The starting design was a nanobody (VHH) that lay across a mostly helical surface of a plasmid stabilization protein from Flavobacteriaceae, touching it with all three CDR loops. All structures were computed rather than measured, and every statement about binding is a prediction drawn from the modeled interface.

Target sequence: MVREIIWTNNAEADLNFCFSEFLEHCESLDVTKRIFIEIYNSVSILATNAEIYKLDLLKKNNKGNIRFFEKHSYRISYLIDTKFVYILRIRPSRKEPLEF

Starting nanobody: EVQLVESGGGLVQPGGSLRLSCAASGFTFDRYAMYWVRQAPGKGLEWVATISFRGRKTYYVDSVKGRFTISRDNAKKSLYLQMNSLRAEDTAVYYCARDTLLFTSGGLIFDNFKYRGQGTLVTVSS

Folding the sequences together gives this model.
């Protein structure tokens, strides 16, 4: 089964915010761009392998369809649906989980 | 809603100076990196400068290094571009922008600058 990857408005906003925040610490705009391309591309495996990562047990009412993984020290949360995978939130791994 | 309003453009001689300003509203200004971009007549958007949200890091396109200075005042929710030693090739509409990432069906695009103002025209001419 192949699912379509959908970036939610929150996840898009999160990625832009994380990009801005990373620039406070990175000495290279090009390195920052490369890292964030890699984060964006890291979700592609979810189209065919959505159930390979851990359950997000910090989310209320999680029925096994909200999961997460980490890339470049960012935690990416996603929702598995019948035909879709929704990218929900992105945050630095060191920060408290977002509630949604 | 995000609003960005540029000002300070005008006609100036080669070698002259201008200071552009951008007033921001509708978002938490001090939590976003900000950008200046420009569009010369008949050309696409060109990234000019970036400033991190605390103002500690600045970045410039090579053609303006040493001549342009980006700065911000987070208390006033304002972004600035000091332009010195202006050249004819600096003639463009200058935009203040937030967010560089655009999500498309073809992938992630950088430097699309989804949120930008109306622009302010800078003309460098004898």
């Amino acid at each position: 089964m192949v699912r379509e990857i959908i970036w939610t408005n929150n996840a898009e906003a999160d990625l832009n915010f994380c990009f801005s925040e990373f620039l406070e610490h990175c000495e290279s705009l090009d390195v920052t761009k490369r890292i964030f391309i890699e984060i964006y591309n890291s979700v592609s495996i979810l189209a065919t392998n959505a159930e390979i990562y851990k359950l997000d047990l910090l989310k209320k009412n999680n029925k096994g369809n909200i999961r997460f993984f980490e890339k470049h020290s960012y935690r990416i949360s996603y929702l598995i649906d019948t035909k879709f995978v929704y990218i929900l939130r992105i945050r630095p791994s060191r920060k408290e989980p977002l509630e949604f | 809603e995000v609003q960005l309003v540029e000002s300070g453009g005008g006609l100036v001689q080669p070698g002259g100076s201008l200071r552009l300003s951008c007033a921001a509203s509708g978002f938490t200004f001090d939590r976003y990196a900000m950008y200046w971009v420009r569009q010369a007549p008949g050309k696409g958007l060109e990234w000019v400068a970036t400033i991190s949200f605390r103002g500690r890091k600045t970045y410039y396109v090579d053609s303006v290094k040493g001549r342009f200075t980006i700065s911000r005042d987070n208390a006033k929710k304002s972004l600035y571009l000091q332009m010195n030693s202006l050249r004819a090739e600096d003639t463009a509409v200058y935009y203040c922008a937030r967010d560089t990432l655009l999500f498309t069906s073809g992938g992630l695009i950088f430097d699309n600058f989804k949120y930008r103002g109306q622009g302010t025209l800078v003309t460098v001419s004898s």

Residues were numbered sequentially along each chain, not by an antibody scheme. CDR1 met target F17 and S20, while CDR2 gathered around target E24 and reached the neighboring backbone through Y59. Framework W47 rested on target L29. CDR3 laid L101, F103, L108 and F110 over a largely hydrophobic patch that included target W7, L15, F19, I37 and Y40. Each mutant was made from, and compared with, the best design so far.

The first mutant was R31L+R54Y. Binder R31 in CDR1 had rested against target F17, and R54 in CDR2 had touched target E24 and made a backbone hydrogen bond to it. Predicted affinity was essentially unchanged, and the starting design was retained. Both new residues kept these contacts, which apparently did not require arginine.

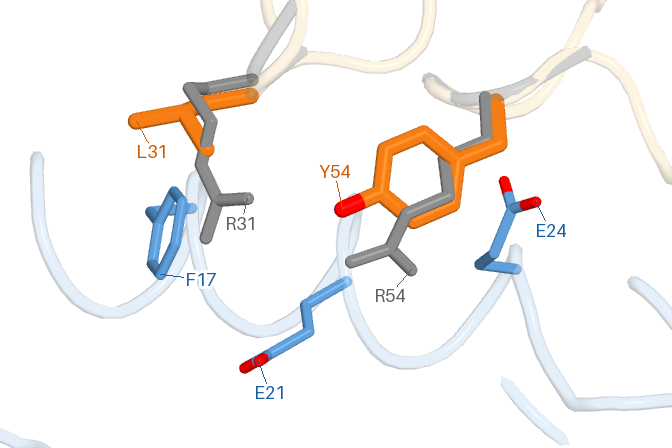
R31L+R54Y near target F17, E21 and E24, with old side chains in gray, new ones in orange and target residues in blue. In every panel, a dashed line is a polar contact in that particular model; the text counts only contacts that most of the models share.

In Y59Q+L101T, the original tyrosine had hydrogen-bonded to the backbone of target L23 and C26, and the leucine had lain against target L15, N16 and F19. The mutant ranked lower and could not be placed reliably on the target. Both substitutions exchanged nonpolar surface for smaller polar groups, and either might have been responsible.

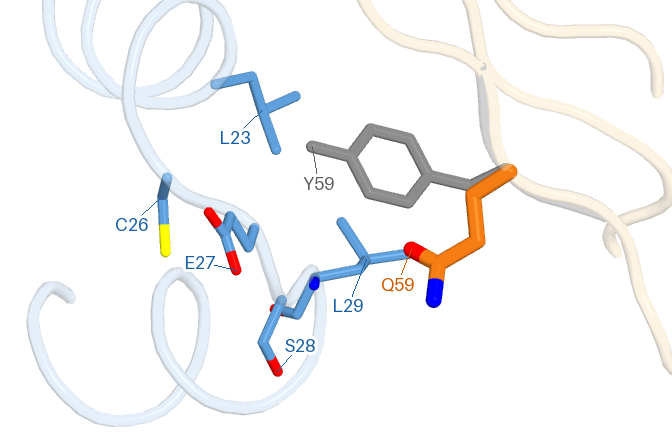
Y59Q laid onto the earlier design's pose, beside target L23, C26, E27, S28 and L29.

A33G+L101Y changed the same leucine along with CDR1 A33, which had touched target S20 and formed a backbone hydrogen bond with it. Predicted affinity decreased. The modeled placement was uncertain, but glycine may have loosened CDR1, or tyrosine may have fitted poorly in the leucine's space.

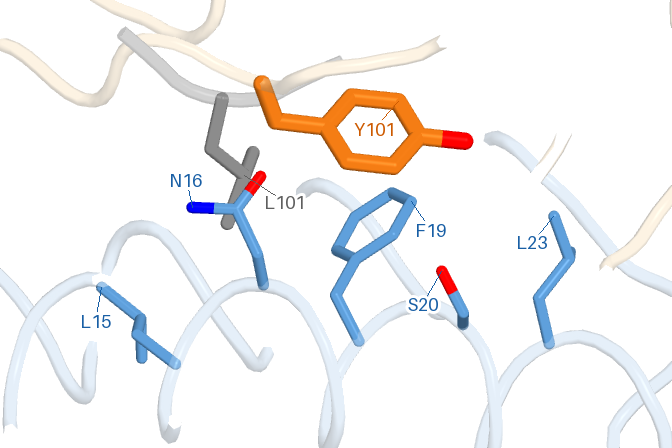
L101Y with target L15, N16, F19, S20 and L23.

F110D replaced a CDR3 ring that had contacted target F19, K33 and I37. The mutant scored about level with the starting design and was not kept. Aspartate found no stable partner, and binder A33 and L101 lost contacts, but binder T104 gained a backbone hydrogen bond to target Y40 and L108 reached target I37. These gains may have offset the losses.

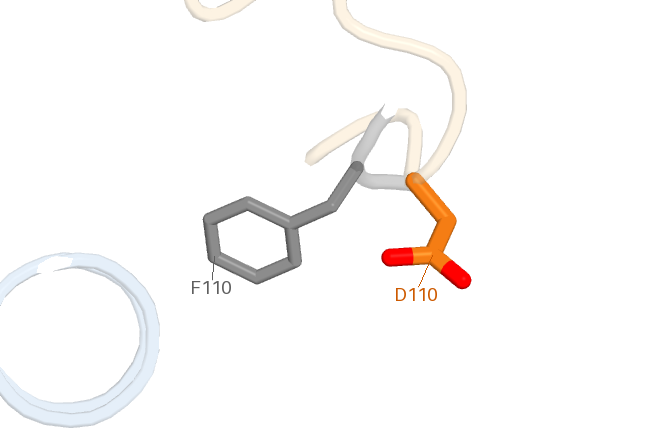
F110D, with the old binder laid onto the new pose.

F53V altered a CDR2 residue that had lain over target S20, E21 and E24. Predicted affinity increased, and this mutant became the best design so far. Valine kept the S20 contact and the backbone hydrogen bond to E24, while binder Y32 reached target F17 and binder T104 made a backbone hydrogen bond to target Y40. A smaller side chain on this polar stretch of helix probably let the other loops settle.

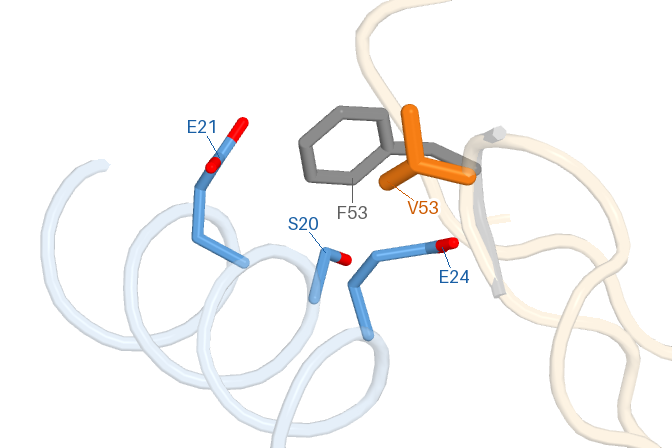
F53V against target S20, E21 and E24.

K57L removed a CDR2 lysine that had only grazed the target from L23 to E27. The mutant ranked far lower, and its position on the target was unresolved. Such light contacts did not explain so large an effect, although a positive charge may have mattered near the acidic target residues E24 and E27.

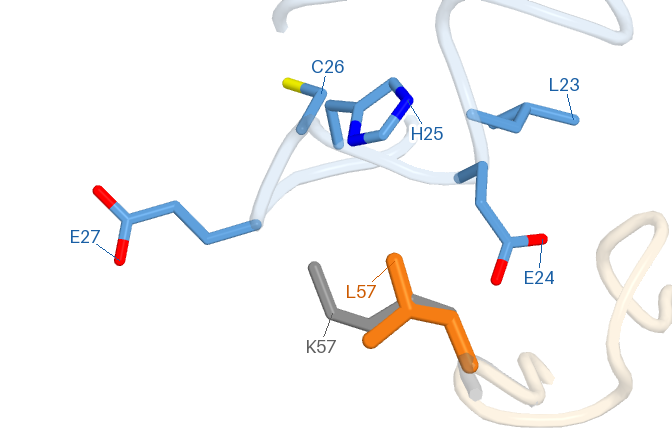
K57L laid onto the earlier design's pose, alongside target L23 through E27.

G107N added a side chain to a CDR3 glycine at the fringe of target Y40. Predicted affinity stayed about the same, and glycine was retained. N107 made a backbone hydrogen bond to Y40, and binder Y59 bonded to the backbone of target L23. These bonds may have done little more than replace bonds to water.

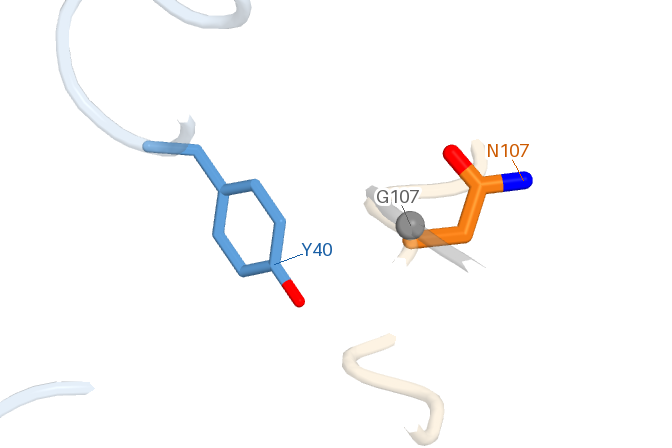
G107N next to target Y40.

T104F changed the CDR3 threonine that had formed a backbone hydrogen bond with target Y40. The ranking hardly moved, and the substitution was dropped. Phenylalanine only brushed Y40, while binder Y59 gained contact with target S28. The lost bond therefore seemed dispensable, and the ring found little to cover.

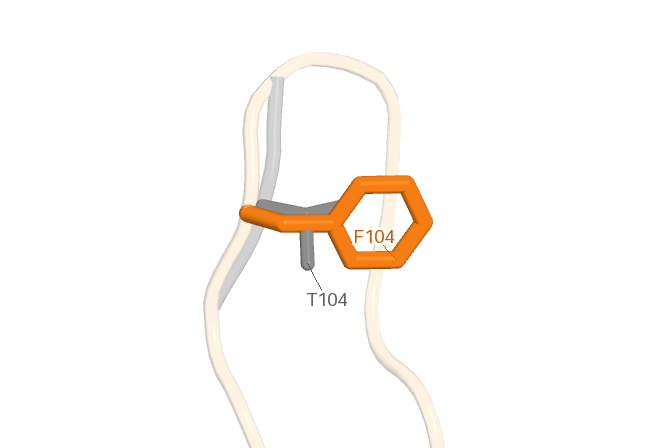
The T104F substitution in the binder.

Y59K+F110D replaced two aromatic residues. Binder Y59 had touched target L23 and L29 and bonded to the C26 backbone, and binder F110 had covered target F19, K33 and I37. Predicted affinity was lower. Neither new residue held a lasting contact, and the nanobody shifted, bringing its R31 into a salt bridge with target D14 but also near the like charge of target R89. Because F110D alone had been tolerated in the starting design, Y59K was the likelier cause, though it was not isolated.

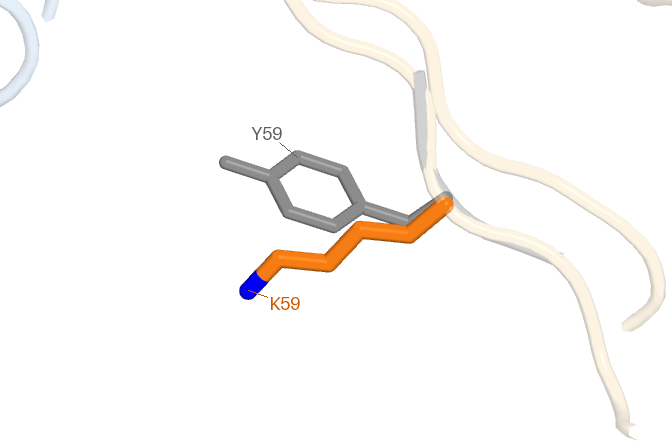
Y59K, with the old binder laid onto the new pose.

In Y32P+T50R, the CDR1 tyrosine had leaned on target F17, and the CDR2 threonine had made marginal contact with target L23. The mutant scored far below the best design so far and gave no dependable pose. Proline could have distorted CDR1, or arginine could have crowded the interface.

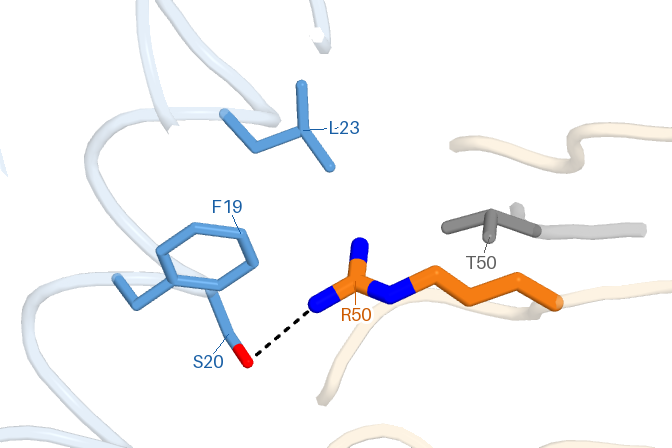
T50R near target F19, S20 and L23.

Y59V changed only the tyrosine that had contacted target L23, L29 and the C26 backbone. It was expected to reduce affinity. Valine touched target E24 and E27 instead, and CDR1 lost contacts with target F17 and S20. The tyrosine's long ring and hydroxyl probably helped to hold the nanobody in register, consistent with the mutants carrying glutamine or lysine there.

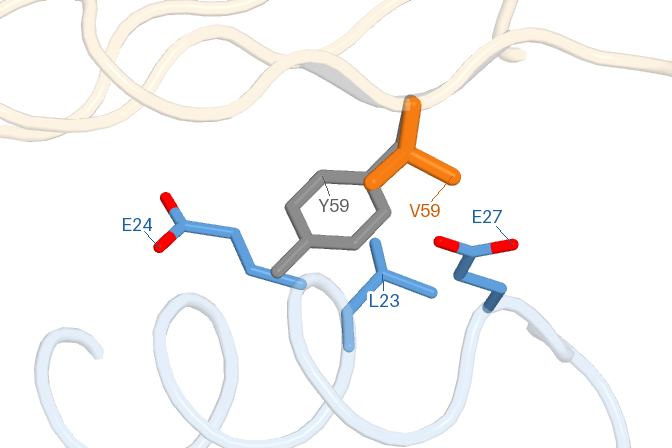
Y59V with target L23, E24 and E27, the old binder laid onto the new pose.

L102T affected a CDR3 residue with no persistent target contact. The mutant ranked higher and was carried forward, with F53V already in place. Threonine did not engage the target either, and binder T104 lost its backbone bond to target Y40, so the contacts did not explain the gain. A small polar residue may have suited the loop's shape or exposure.

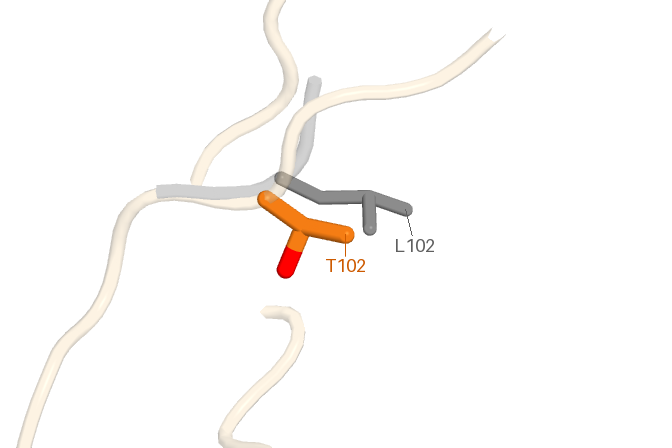
The L102T substitution in the binder.

A33Y+F103H replaced the alanine beside target S20 and the CDR3 phenylalanine that had nestled among target W7, E12, L15 and Y40. Predicted affinity decreased. Y33 hydrogen-bonded to target E24, and H103 to target E12 and Y40, but the pose moved, H103 did not reach L15, and binder R31 and Y32 left target F17. The new polar bonds apparently did not repay the disturbed packing, for which either substitution could have been responsible.

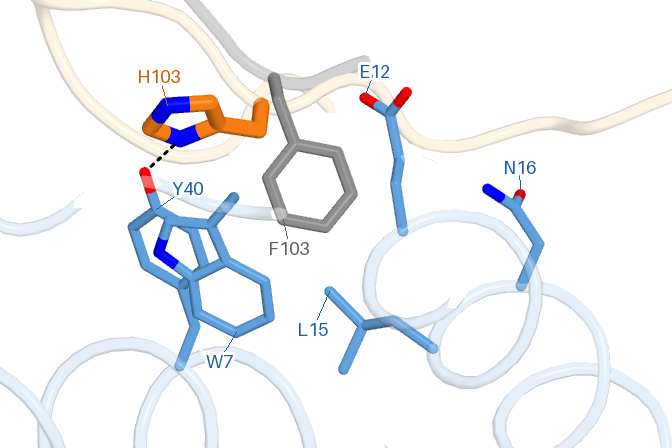
F103H among target W7, E12, L15, N16 and Y40.

R54K+F103P changed the same phenylalanine together with binder R54, which by then formed a salt bridge as well as a backbone bond with target E24. Predicted affinity was far higher, and both substitutions joined the best design so far. K54 kept the backbone bond without the salt bridge, and P103 still touched target W7, E12, L15 and Y40. Binder L101 reached target F36, and binder T104 and G107 made backbone bonds to Y40, although the salt bridge from binder D111 to target K33 was among the contacts lost. Proline may have stiffened CDR3 in a favorable shape, but its contribution was not separated from that of the lysine.

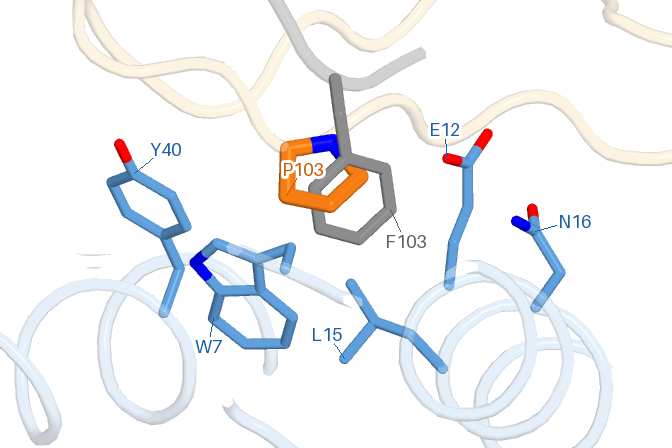
F103P among target W7, E12, L15, N16 and Y40.

D99N neutralized a CDR3 aspartate that had rested against target N16. The mutant scored about the same and was not adopted. Asparagine touched target F19 and hydrogen-bonded to target S20, while binder T100 and L101 gave up contacts. The exchange seemed even, suggesting that the negative charge was not essential.

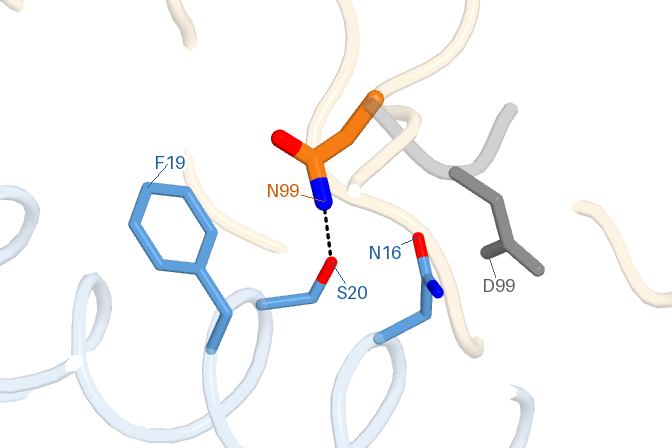
D99N with target N16, F19 and S20.

In S105L+F110D, both in CDR3, the serine had skimmed target Y40 and the phenylalanine had lain on target F19, K33 and I37. The pair was expected to reduce affinity. D110 formed a salt bridge with K33, and L105 scarcely reached target E12. Binder T104 turned to target W7 and E12, and both it and G107 lost their backbone bonds to Y40. This rearrangement probably outweighed the salt bridge, but could not be assigned to either substitution.

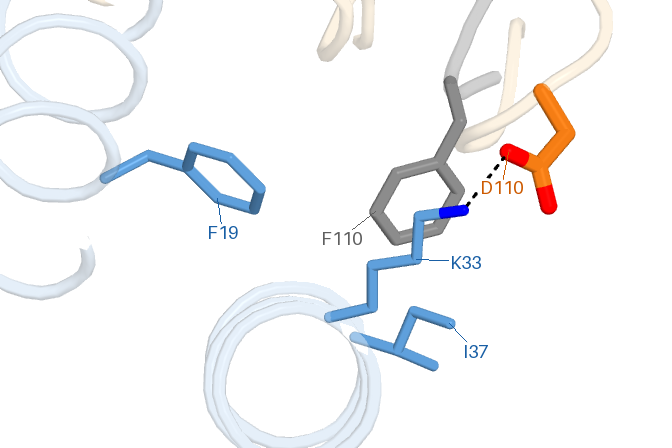
F110D beside target F19, K33 and I37.

L101R replaced the leucine that had fitted against target L15, F19 and F36 and made a backbone bond to target N16. Predicted affinity decreased sharply, and no trustworthy placement emerged. A long, charged side chain was probably costly to bury among these hydrophobic residues.

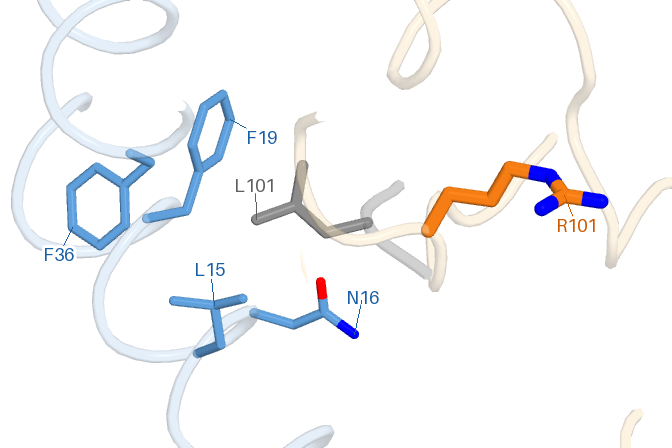
L101R with target L15, N16, F19 and F36.

D99L put leucine in place of the aspartate adjoining target N16. The mutant ranked far lower. Leucine touched target F19, but binder Y32 lost target F17, R56 lost its salt bridge to target E24, and T100 lost its backbone bond to N16. Since asparagine had been tolerated, the position appeared to need a small polar side chain, perhaps to support the loop.

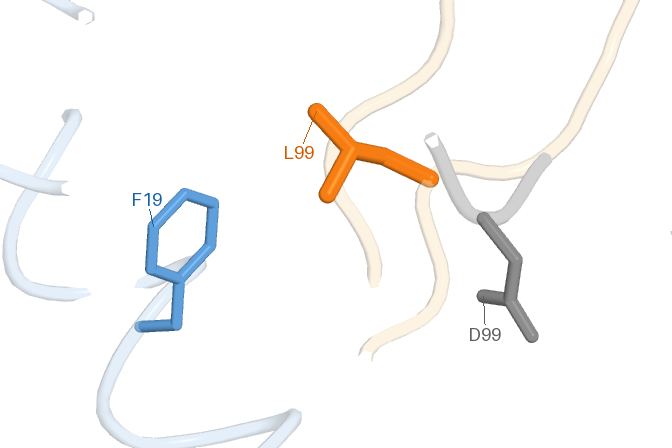
D99L near target F19, with the old binder laid onto the new pose.

L101F enlarged the side chain lying against target L15, F19 and F36. It scored far below the best design so far. Phenylalanine kept the same partners and the backbone bond to target N16, but binder L108 lost target F36 and binder K57 lost a salt bridge to target E27. The contacts only partly explained the drop, and the ring may have been too bulky or rigid for the site.

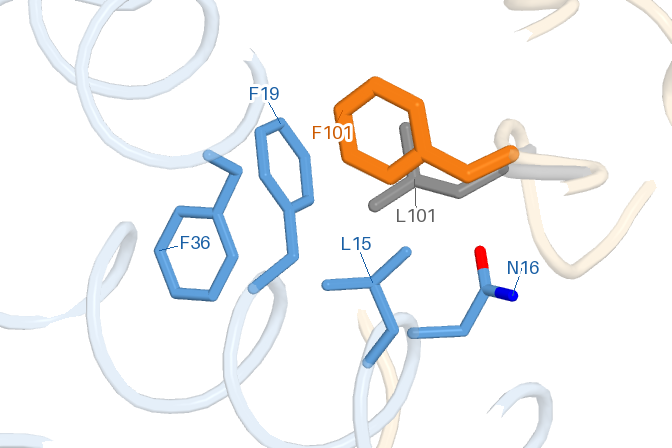
L101F with target L15, N16, F19 and F36.

The best design overall was F53V+R54K+L102T+F103P, which ranked far higher than the starting design and had a confidently modeled interface.

Final nanobody: EVQLVESGGGLVQPGGSLRLSCAASGFTFDRYAMYWVRQAPGKGLEWVATISVKGRKTYYVDSVKGRFTISRDNAKKSLYLQMNSLRAEDTAVYYCARDTLTPTSGGLIFDNFKYRGQGTLVTVSS

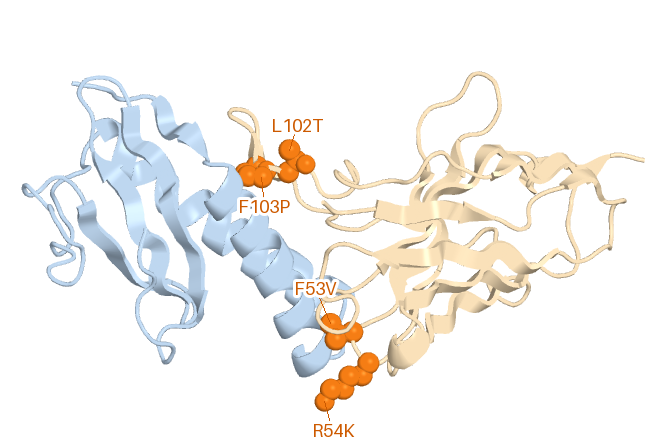
The whole final complex, with the target in pale blue, the binder in pale orange and side chains that differ from the start as orange spheres.

The predictions favored a binder whose CDR3 covered the target's hydrophobic patch with closely fitting side chains. Binder position 101, against target L15, F19 and F36, did best with leucine: arginine and phenylalanine were strongly disfavored, and pairs containing threonine or tyrosine also ranked lower. Proline at 103, facing target W7 and Y40, was favored in combination with lysine at 54. Threonine was preferred to leucine at 102, and position 99 accepted aspartate or asparagine but not leucine. Binder F110 was replaceable in the starting design, although both later pairs that removed it ranked lower.

Along the target's more polar stretch from S20 to E27, the predictions favored a compact valine at binder position 53, lysine at 57 near E27, and tyrosine at 59 against target L23 and L29. Binder S52 and R56 held target E24, and CDR1 stayed on target F17 and S20. The changes to avoid were charge or extra bulk at 101, loss of K57 or Y59, and new hydrogen bonds or salt bridges gained at the cost of displacing the surrounding loops.